The target is a DUF559 domain-containing protein from Alphaproteobacteria.

Target sequence: MRAERKTFDRAKALRRDLSLPEVVLWECLRGRRLGGLRFRRQHPVGPYVLDFYCAKPRLAVEVDGAHHDLPEQMSHDQRRDSWLGAQGIRVIRIAATDILDERALDGMLVMIAGAAEREGG

Starting minibinder sequence: SAKRILRIVKTLDRILDRAAREAAERPELKEDPEYRMTVEQWFQFLKNLPPDLRKRARALRRELRRERNQ

A model of the two together, with the target as the first chain:
Amino acid sequence: MRAERKTFDRAKALRRDLSLPEVVLWECLRGRRLGGLRFRRQHPVGPYVLDFYCAKPRLAVEVDGAHHDLPEQMSHDQRRDSWLGAQGIRVIRIAATDILDERALDGMLVMIAGAAEREGG
Amino acid sequence: SAKRILRIVKTLDRILDRAAREAAERPELKEDPEYRMTVEQWFQFLKNLPPDLRKRARALRRELRRERNQ
Repeated sequence: MRAERKTFDRAKALRRDLSLPEVVLWECLRGRRLGGLRFRRQHPVGPYVLDFYCAKPRLAVEVDGAHHDLPEQMSHDQRRDSWLGAQGIRVIRIAATDILDERALDGMLVMIAGAAEREGG
Repeated sequence: SAKRILRIVKTLDRILDRAAREAAERPELKEDPEYRMTVEQWFQFLKNLPPDLRKRARALRRELRRERNQ
């Protein structure tokens, strides 16, 4: 079993409420559009839900919204990153503003494809 | 700012145009929940713009479509 029950339920609910940047990025990733890579959206893993996940290279891509930089948020992000790293999952975070800018988006897609080619290290 | 909004419109137009072309070739995609979500997010974005910006966004989309058809 890959995810806890409550994480699974959260992932199911989140699949219905993608933000505009998440929709834009998903349109670029879905259907193996980026280099033949198979991404899944709102993928549950352990206690966490990943925005987009490609299993073969073990690569997560996450849309980074506005953070308030509160200590609790930073501590949670650090624990999440450590846990994902222990699972061999790499995380790329992309600012929503970069997704909503045409040139920045193209650069981010090249970066994602390049990271996937370097294997899931 | 109006400049930032219009850059977002340009990005969304590219994404929506690709999705619409796919749906024209594969009509079953019009019933796909993910396609519908993309179209809905676009309409909601336009609806939430001030009327003057919404008019400019529509004009920009028409211009971008003409450029693609040349």

All structures and effects described here are computed predictions, and none rests on a measurement of binding.

## Candidate 1: T11M

T11M, in the binder's first helix, is predicted to be neutral. Methionine offers a longer, more hydrophobic side chain than threonine, but neither version can be placed on the target with confidence. The starting design remains the baseline, the best design so far.

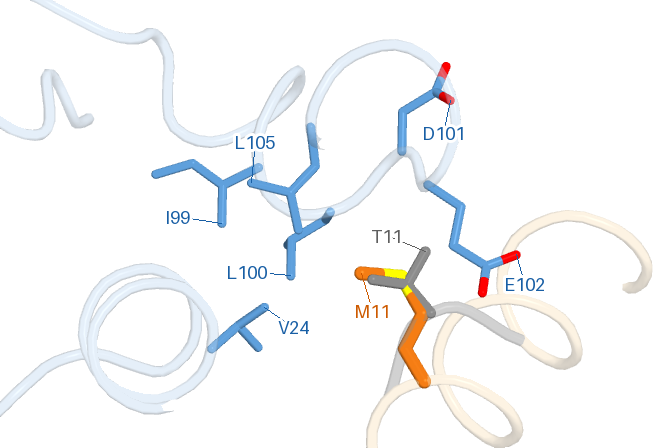
T11M near target V24, L100 and E102, with the old side chain in gray, the new one in orange and target residues in blue. Dashes in these pictures mark polar contacts in a single prediction; only those that persist from model to model count as bonds in the text.

## Candidate 2: F45M

F45M, in the third helix, comes out behind in the prediction. A rigid aromatic ring gives way to a flexible chain, which may pack less well. With no reliable pose before or after, contacts cannot explain the loss.

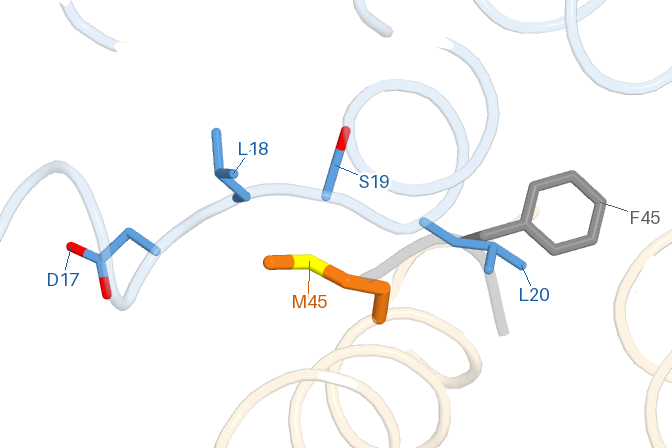
F45M with target D17, L18, S19 and L20, the old binder superposed on the new pose.

## Candidate 3: R4M

R4M is predicted to be deleterious and is set aside. The mutation removes a positive charge near the start of the first helix. The binder's placement stays uncertain, so no particular interaction can be blamed.

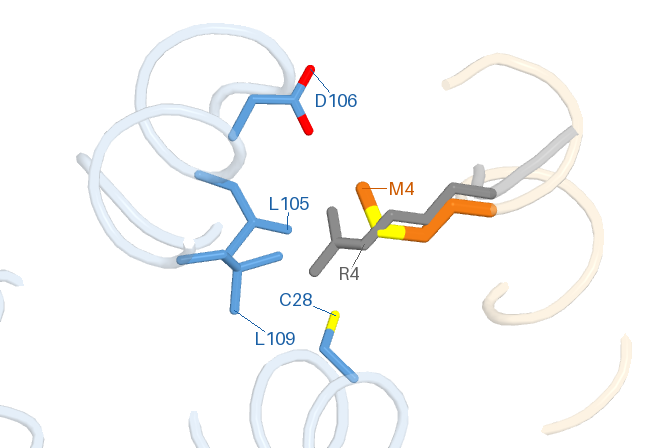
R4M with target C28, L105, D106 and L109, the old binder superposed on the new pose.

## Candidate 4: E22W

With E22W, the candidate comes out level with the baseline, which is retained. Exchanging an acid in the first helix for a bulky aromatic is a large chemical change, yet neither residue gives the binder a well-defined place on the target.

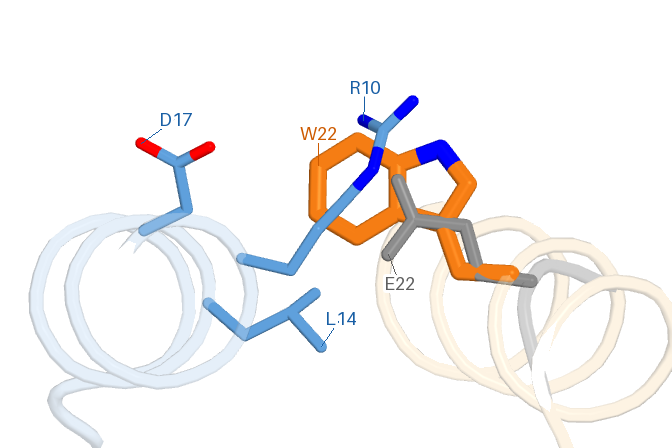
E22W with target R10, L14 and D17, the old binder superposed on the new pose.

## Candidate 5: K10E

K10E reverses a charge in the first helix and is predicted to be neutral. The pose is unresolved with either lysine or glutamate, so the result says little about which charge suits this position. The mutation is not kept.

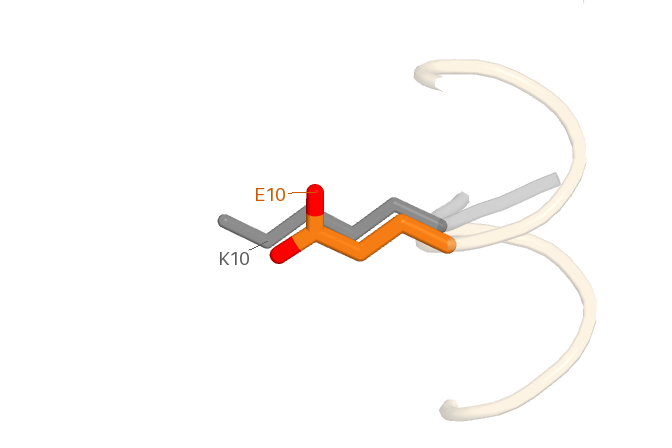
K10E, with the old binder superposed on the new pose and no target residue near enough to draw.

## Candidate 6: E22Q+F45L

E22Q+F45L falls behind the baseline in the prediction. One mutation neutralizes an acid in the first helix, and the other replaces a ring in the third with a smaller aliphatic group. Since F45M also loses ground, the missing phenylalanine is a plausible cause, but there are no dependable contacts to separate the two effects.

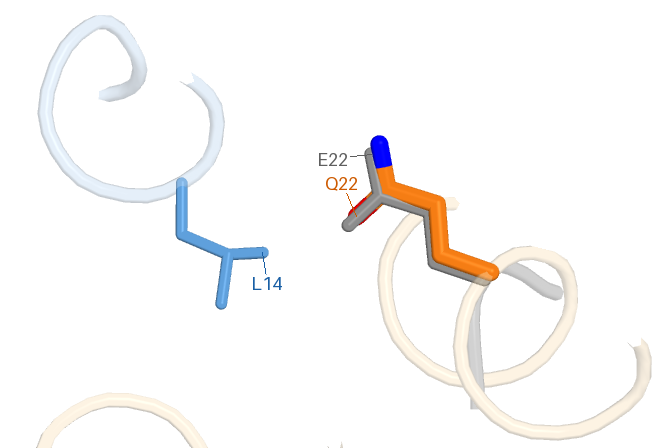
E22Q with target L14, the old binder superposed on the new pose.

## Candidate 7: T11M+E40R

T11M+E40R comes out ahead in the prediction and becomes the baseline. The binder now adopts a confident pose, in which M11 on its first helix rests against target E102 and R40 on its third helix forms a salt bridge with target D17.

T11M alone is neutral, which points to E40R or to the combination. In this pose a glutamate at position 40 would probably repel target D17, so reversing the charge may turn a repulsion into an attraction.

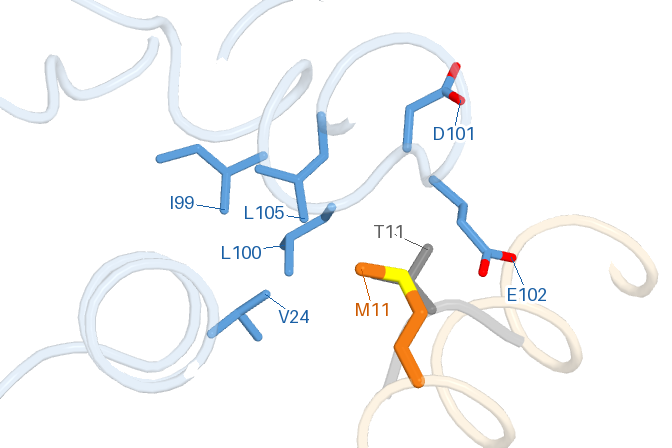
T11M among target V24, I99, L100, E102 and L105.

## Candidate 8: M37Q

M37Q, in the third helix, is predicted to be deleterious. The baseline's methionine lies against target loop residues D17 and L18, whereas with glutamine the pose becomes uncertain. The two side chains have similar reach, so the likely difficulty is a polar amide where a nonpolar surface fits better.

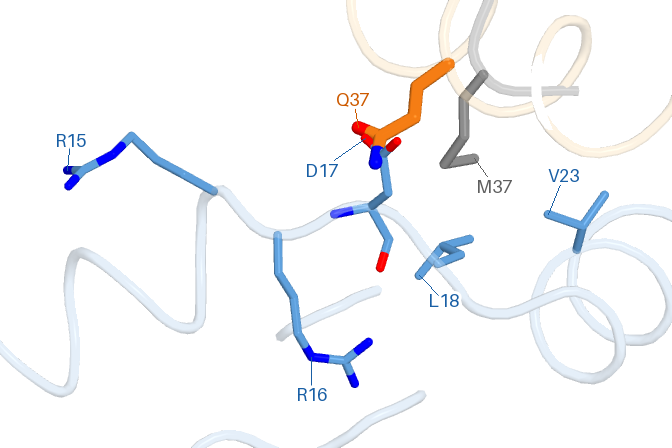
M37Q near target D17, L18 and V23, the variant superposed on the earlier pose.

## Candidate 9: Q41E

Q41E comes out behind in the prediction. Binder Q41, in the third helix, hydrogen bonds to the backbone of target L18 and contacts target V23. Glutamate keeps the shape but cannot donate a hydrogen bond, and it brings a negative charge close to target D17 and to nonpolar side chains. Either effect could explain why the binder no longer has a clear placement.

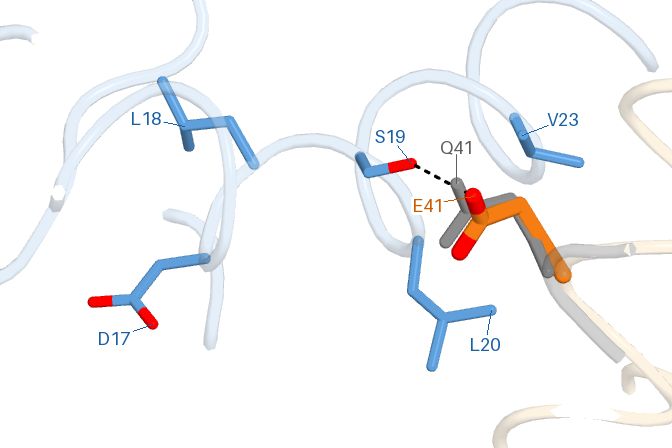
Q41E beside target D17, L18, L20 and V23.

## Candidate 10: I15Q

The first-helix mutation I15Q is predicted to be deleterious. Isoleucine sits against V24 and E27 on a target helix, and no trustworthy pose remains once glutamine replaces it. A branched hydrocarbon probably covers the target's valine better than an amide that must shed water to do so.

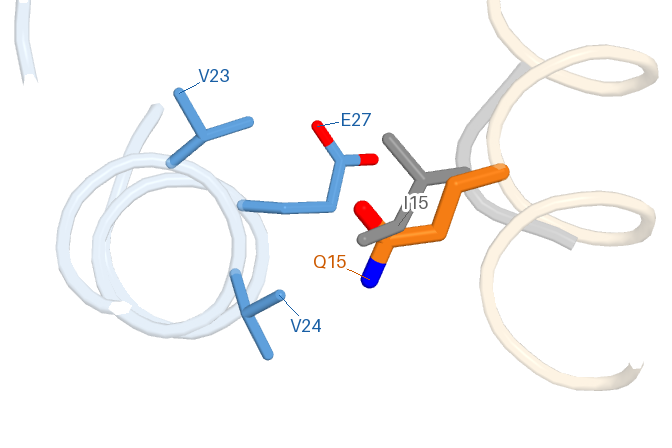
I15Q near target V23, V24 and E27, the variant superposed on the earlier pose.

## Candidate 11: E22D+T38K

E22D+T38K comes out far behind in the prediction. In the baseline, binder E22 forms salt bridges with target R30 and R33, while T38 in the third helix just grazes target V23. The candidate has no settled pose. Aspartate may be too short to reach the arginines, and lysine may be too long for the space threonine occupies, but their shares in the loss cannot be separated.

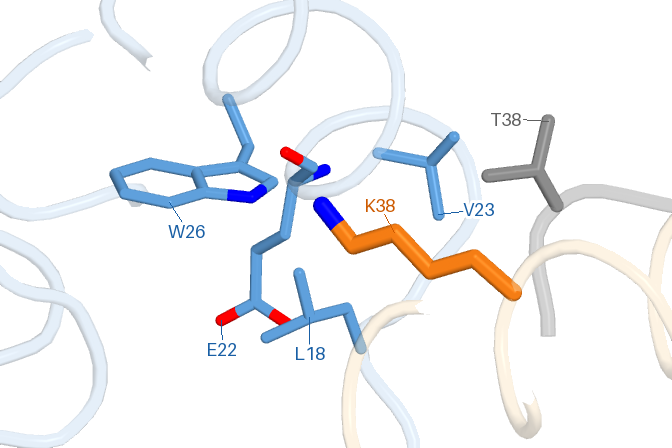
T38K near target L18, V23 and W26, the variant superposed on the earlier pose.

## Candidate 12: Q41V

Q41V is predicted to be beneficial and joins the baseline. Valine gives up the hydrogen bond to the backbone of target L18, keeps the contact with target V23 and adds one with target L20. A compact hydrophobic group appears to suit these nonpolar neighbors better than an amide does. Since the hydrogen bond is dispensable, the earlier loss with Q41E more likely reflects the added charge.

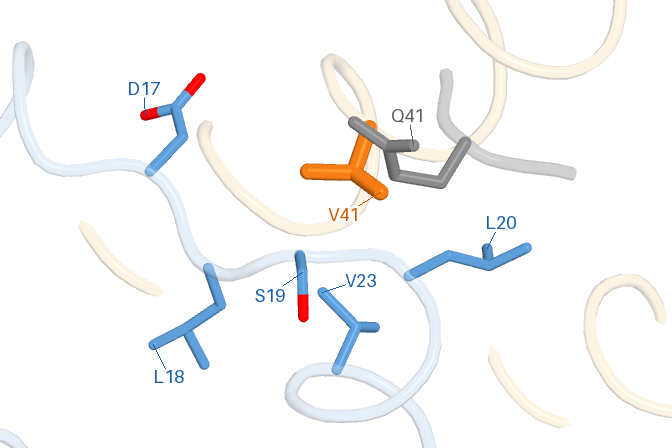
Q41V beside target D17, L18, L20 and V23.

## Candidate 13: E34V+R40E

E34V+R40E, both in the third helix, is predicted to be strongly deleterious. Binder E34 lies against target W26, hydrogen bonds to it and forms a salt bridge with target R41; valine can make neither polar interaction. R40E also puts an acid back where arginine pairs with target D17. The pose becomes unreliable, and either mutation or both could be responsible.

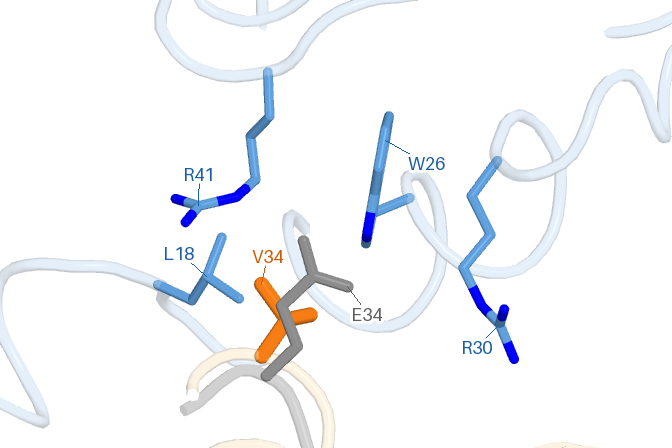
E34V with target L18, W26, R30 and R41.

## Candidate 14: R40F

R40F leaves the candidate far behind in the prediction. Phenylalanine cannot replace the salt bridge to target D17, and the binder loses its defined position. This single mutation suggests that avoiding an acid at position 40 is not enough, and that arginine's positive charge is itself valuable.

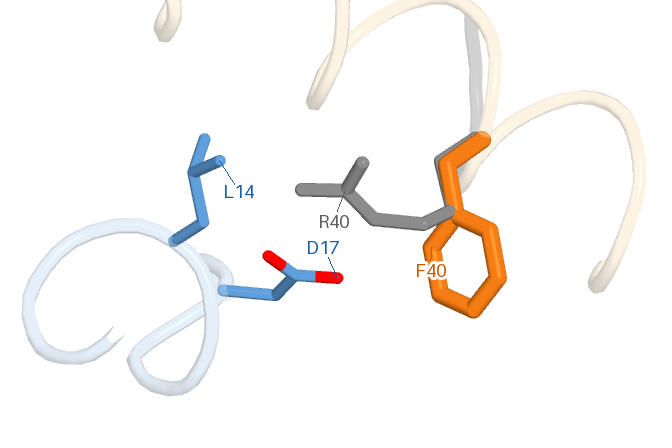
R40F near target L14 and D17, the variant superposed on the earlier pose.

## Candidate 15: M11L+E34D

M11L+E34D comes out ahead in the prediction, and both mutations are carried forward. Leucine preserves methionine's contacts with target L100 and E102 and also reaches target L105. Aspartate retains glutamate's packing and hydrogen bond with target W26, along with the salt bridge to target R41.

Elsewhere, binder R18 gains a hydrogen bond to the backbone of target E27, and binder T38 now touches and hydrogen bonds to that same residue. The shorter side chains may let the helices settle more snugly, although neither mutation can be credited alone.

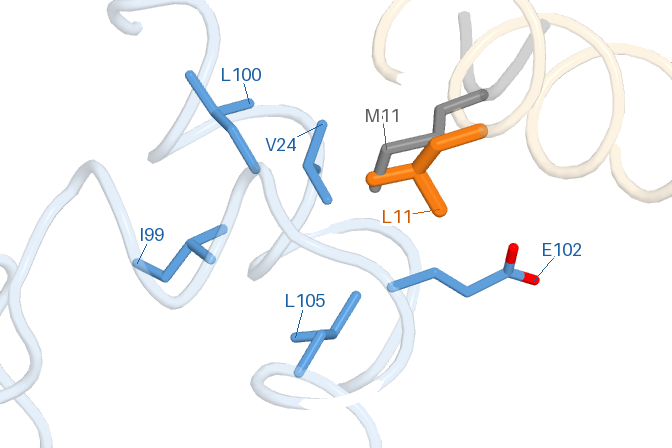
M11L among target V24, I99, L100, E102 and L105.

## Candidate 16: D34N

D34N is predicted to be deleterious, so aspartate stays. Asparagine makes a hydrogen bond to target R41 in place of the salt bridge and loses both the packing and the hydrogen bond with target W26. Binder V41 also loses contact with target D17. Because the two side chains are almost the same size, the comparison suggests that this site depends on the charged carboxylate.

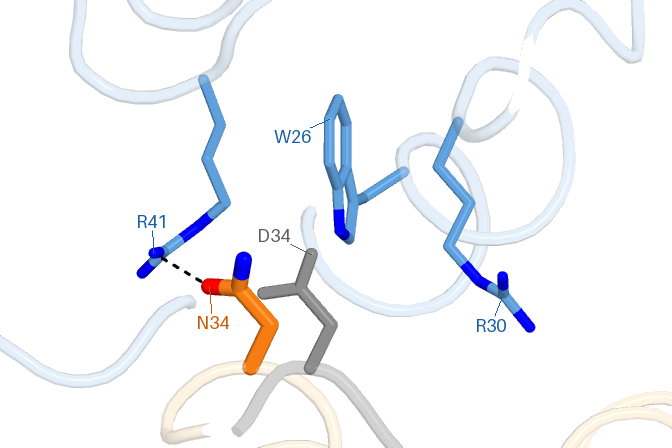
D34N with target W26, R30 and R41.

## Candidate 17: W42I

W42I, in the third helix, comes out ahead in the prediction and enters the baseline. Tryptophan has no consistent contact with the target, and isoleucine only brushes target L20. Meanwhile, binder L11 loses its contact with target E102. These small changes do not explain the gain, though removing a bulky ring might help the binder's own helices fit together.

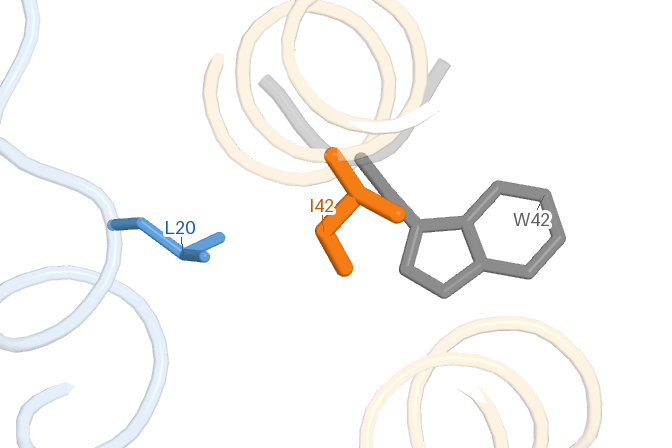
W42I beside target L20.

## Candidate 18: F45W

F45W is predicted to be neutral, and the baseline keeps phenylalanine. Both rings lean on target L20, and the larger indole finds no additional partner. Together with the earlier losses for candidates carrying methionine or leucine here, this hints at a preference for an aromatic ring, although those comparisons lack a reliable pose.

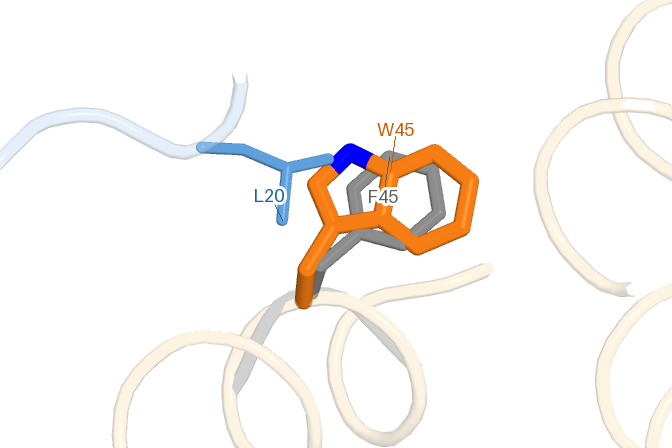
F45W beside target L20.

## The final design

The best design overall is candidate 17, which carries T11L+E34D+E40R+Q41V+W42I relative to the start. It comes out far ahead of the starting design in the prediction, and its interface is modelled with confidence.

Final sequence: SAKRILRIVKLLDRILDRAAREAAERPELKEDPDYRMTVRVIFQFLKNLPPDLRKRARALRRELRRERNQ

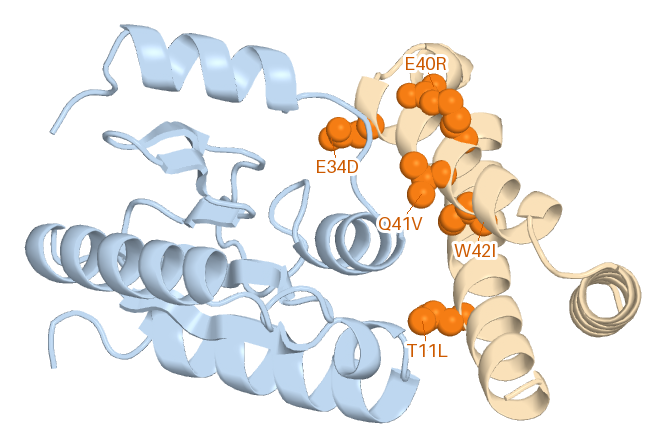
The whole final complex, with the target in pale blue, the binder in pale orange and the side chains that differ from the start as orange spheres.

## What the target wants from a binder

The predictions favor a binder whose first and third helices combine hydrophobic packing with well-matched charges. The clearest charge preferences are for arginine at binder position 40, facing target D17, and a carboxylate at position 34, facing target W26 and R41. Aspartate fills the latter role in the best design. Binder E22 pairs with target R30 and R33, and binder R14 with target E102, though no candidate isolates the value of these salt bridges.

On the first helix, the favored packing comes from aliphatic side chains: I15 against target V24 and E27, and L11 against target L100. On the third, it comes from M37 against target D17 and L18, a compact V41 against target L20 and V23, and an aromatic ring at position 45 against target L20. The small, polar T38 supplies a hydrogen bond to target E27, and isoleucine is preferred to tryptophan at binder position 42.

The predictions disfavor glutamine in place of the hydrophobic residues at binder positions 15 and 37, an acid at position 41, and loss of the charge at position 34 or 40. They also weigh heavily against shortening binder E22 while placing lysine at position 38.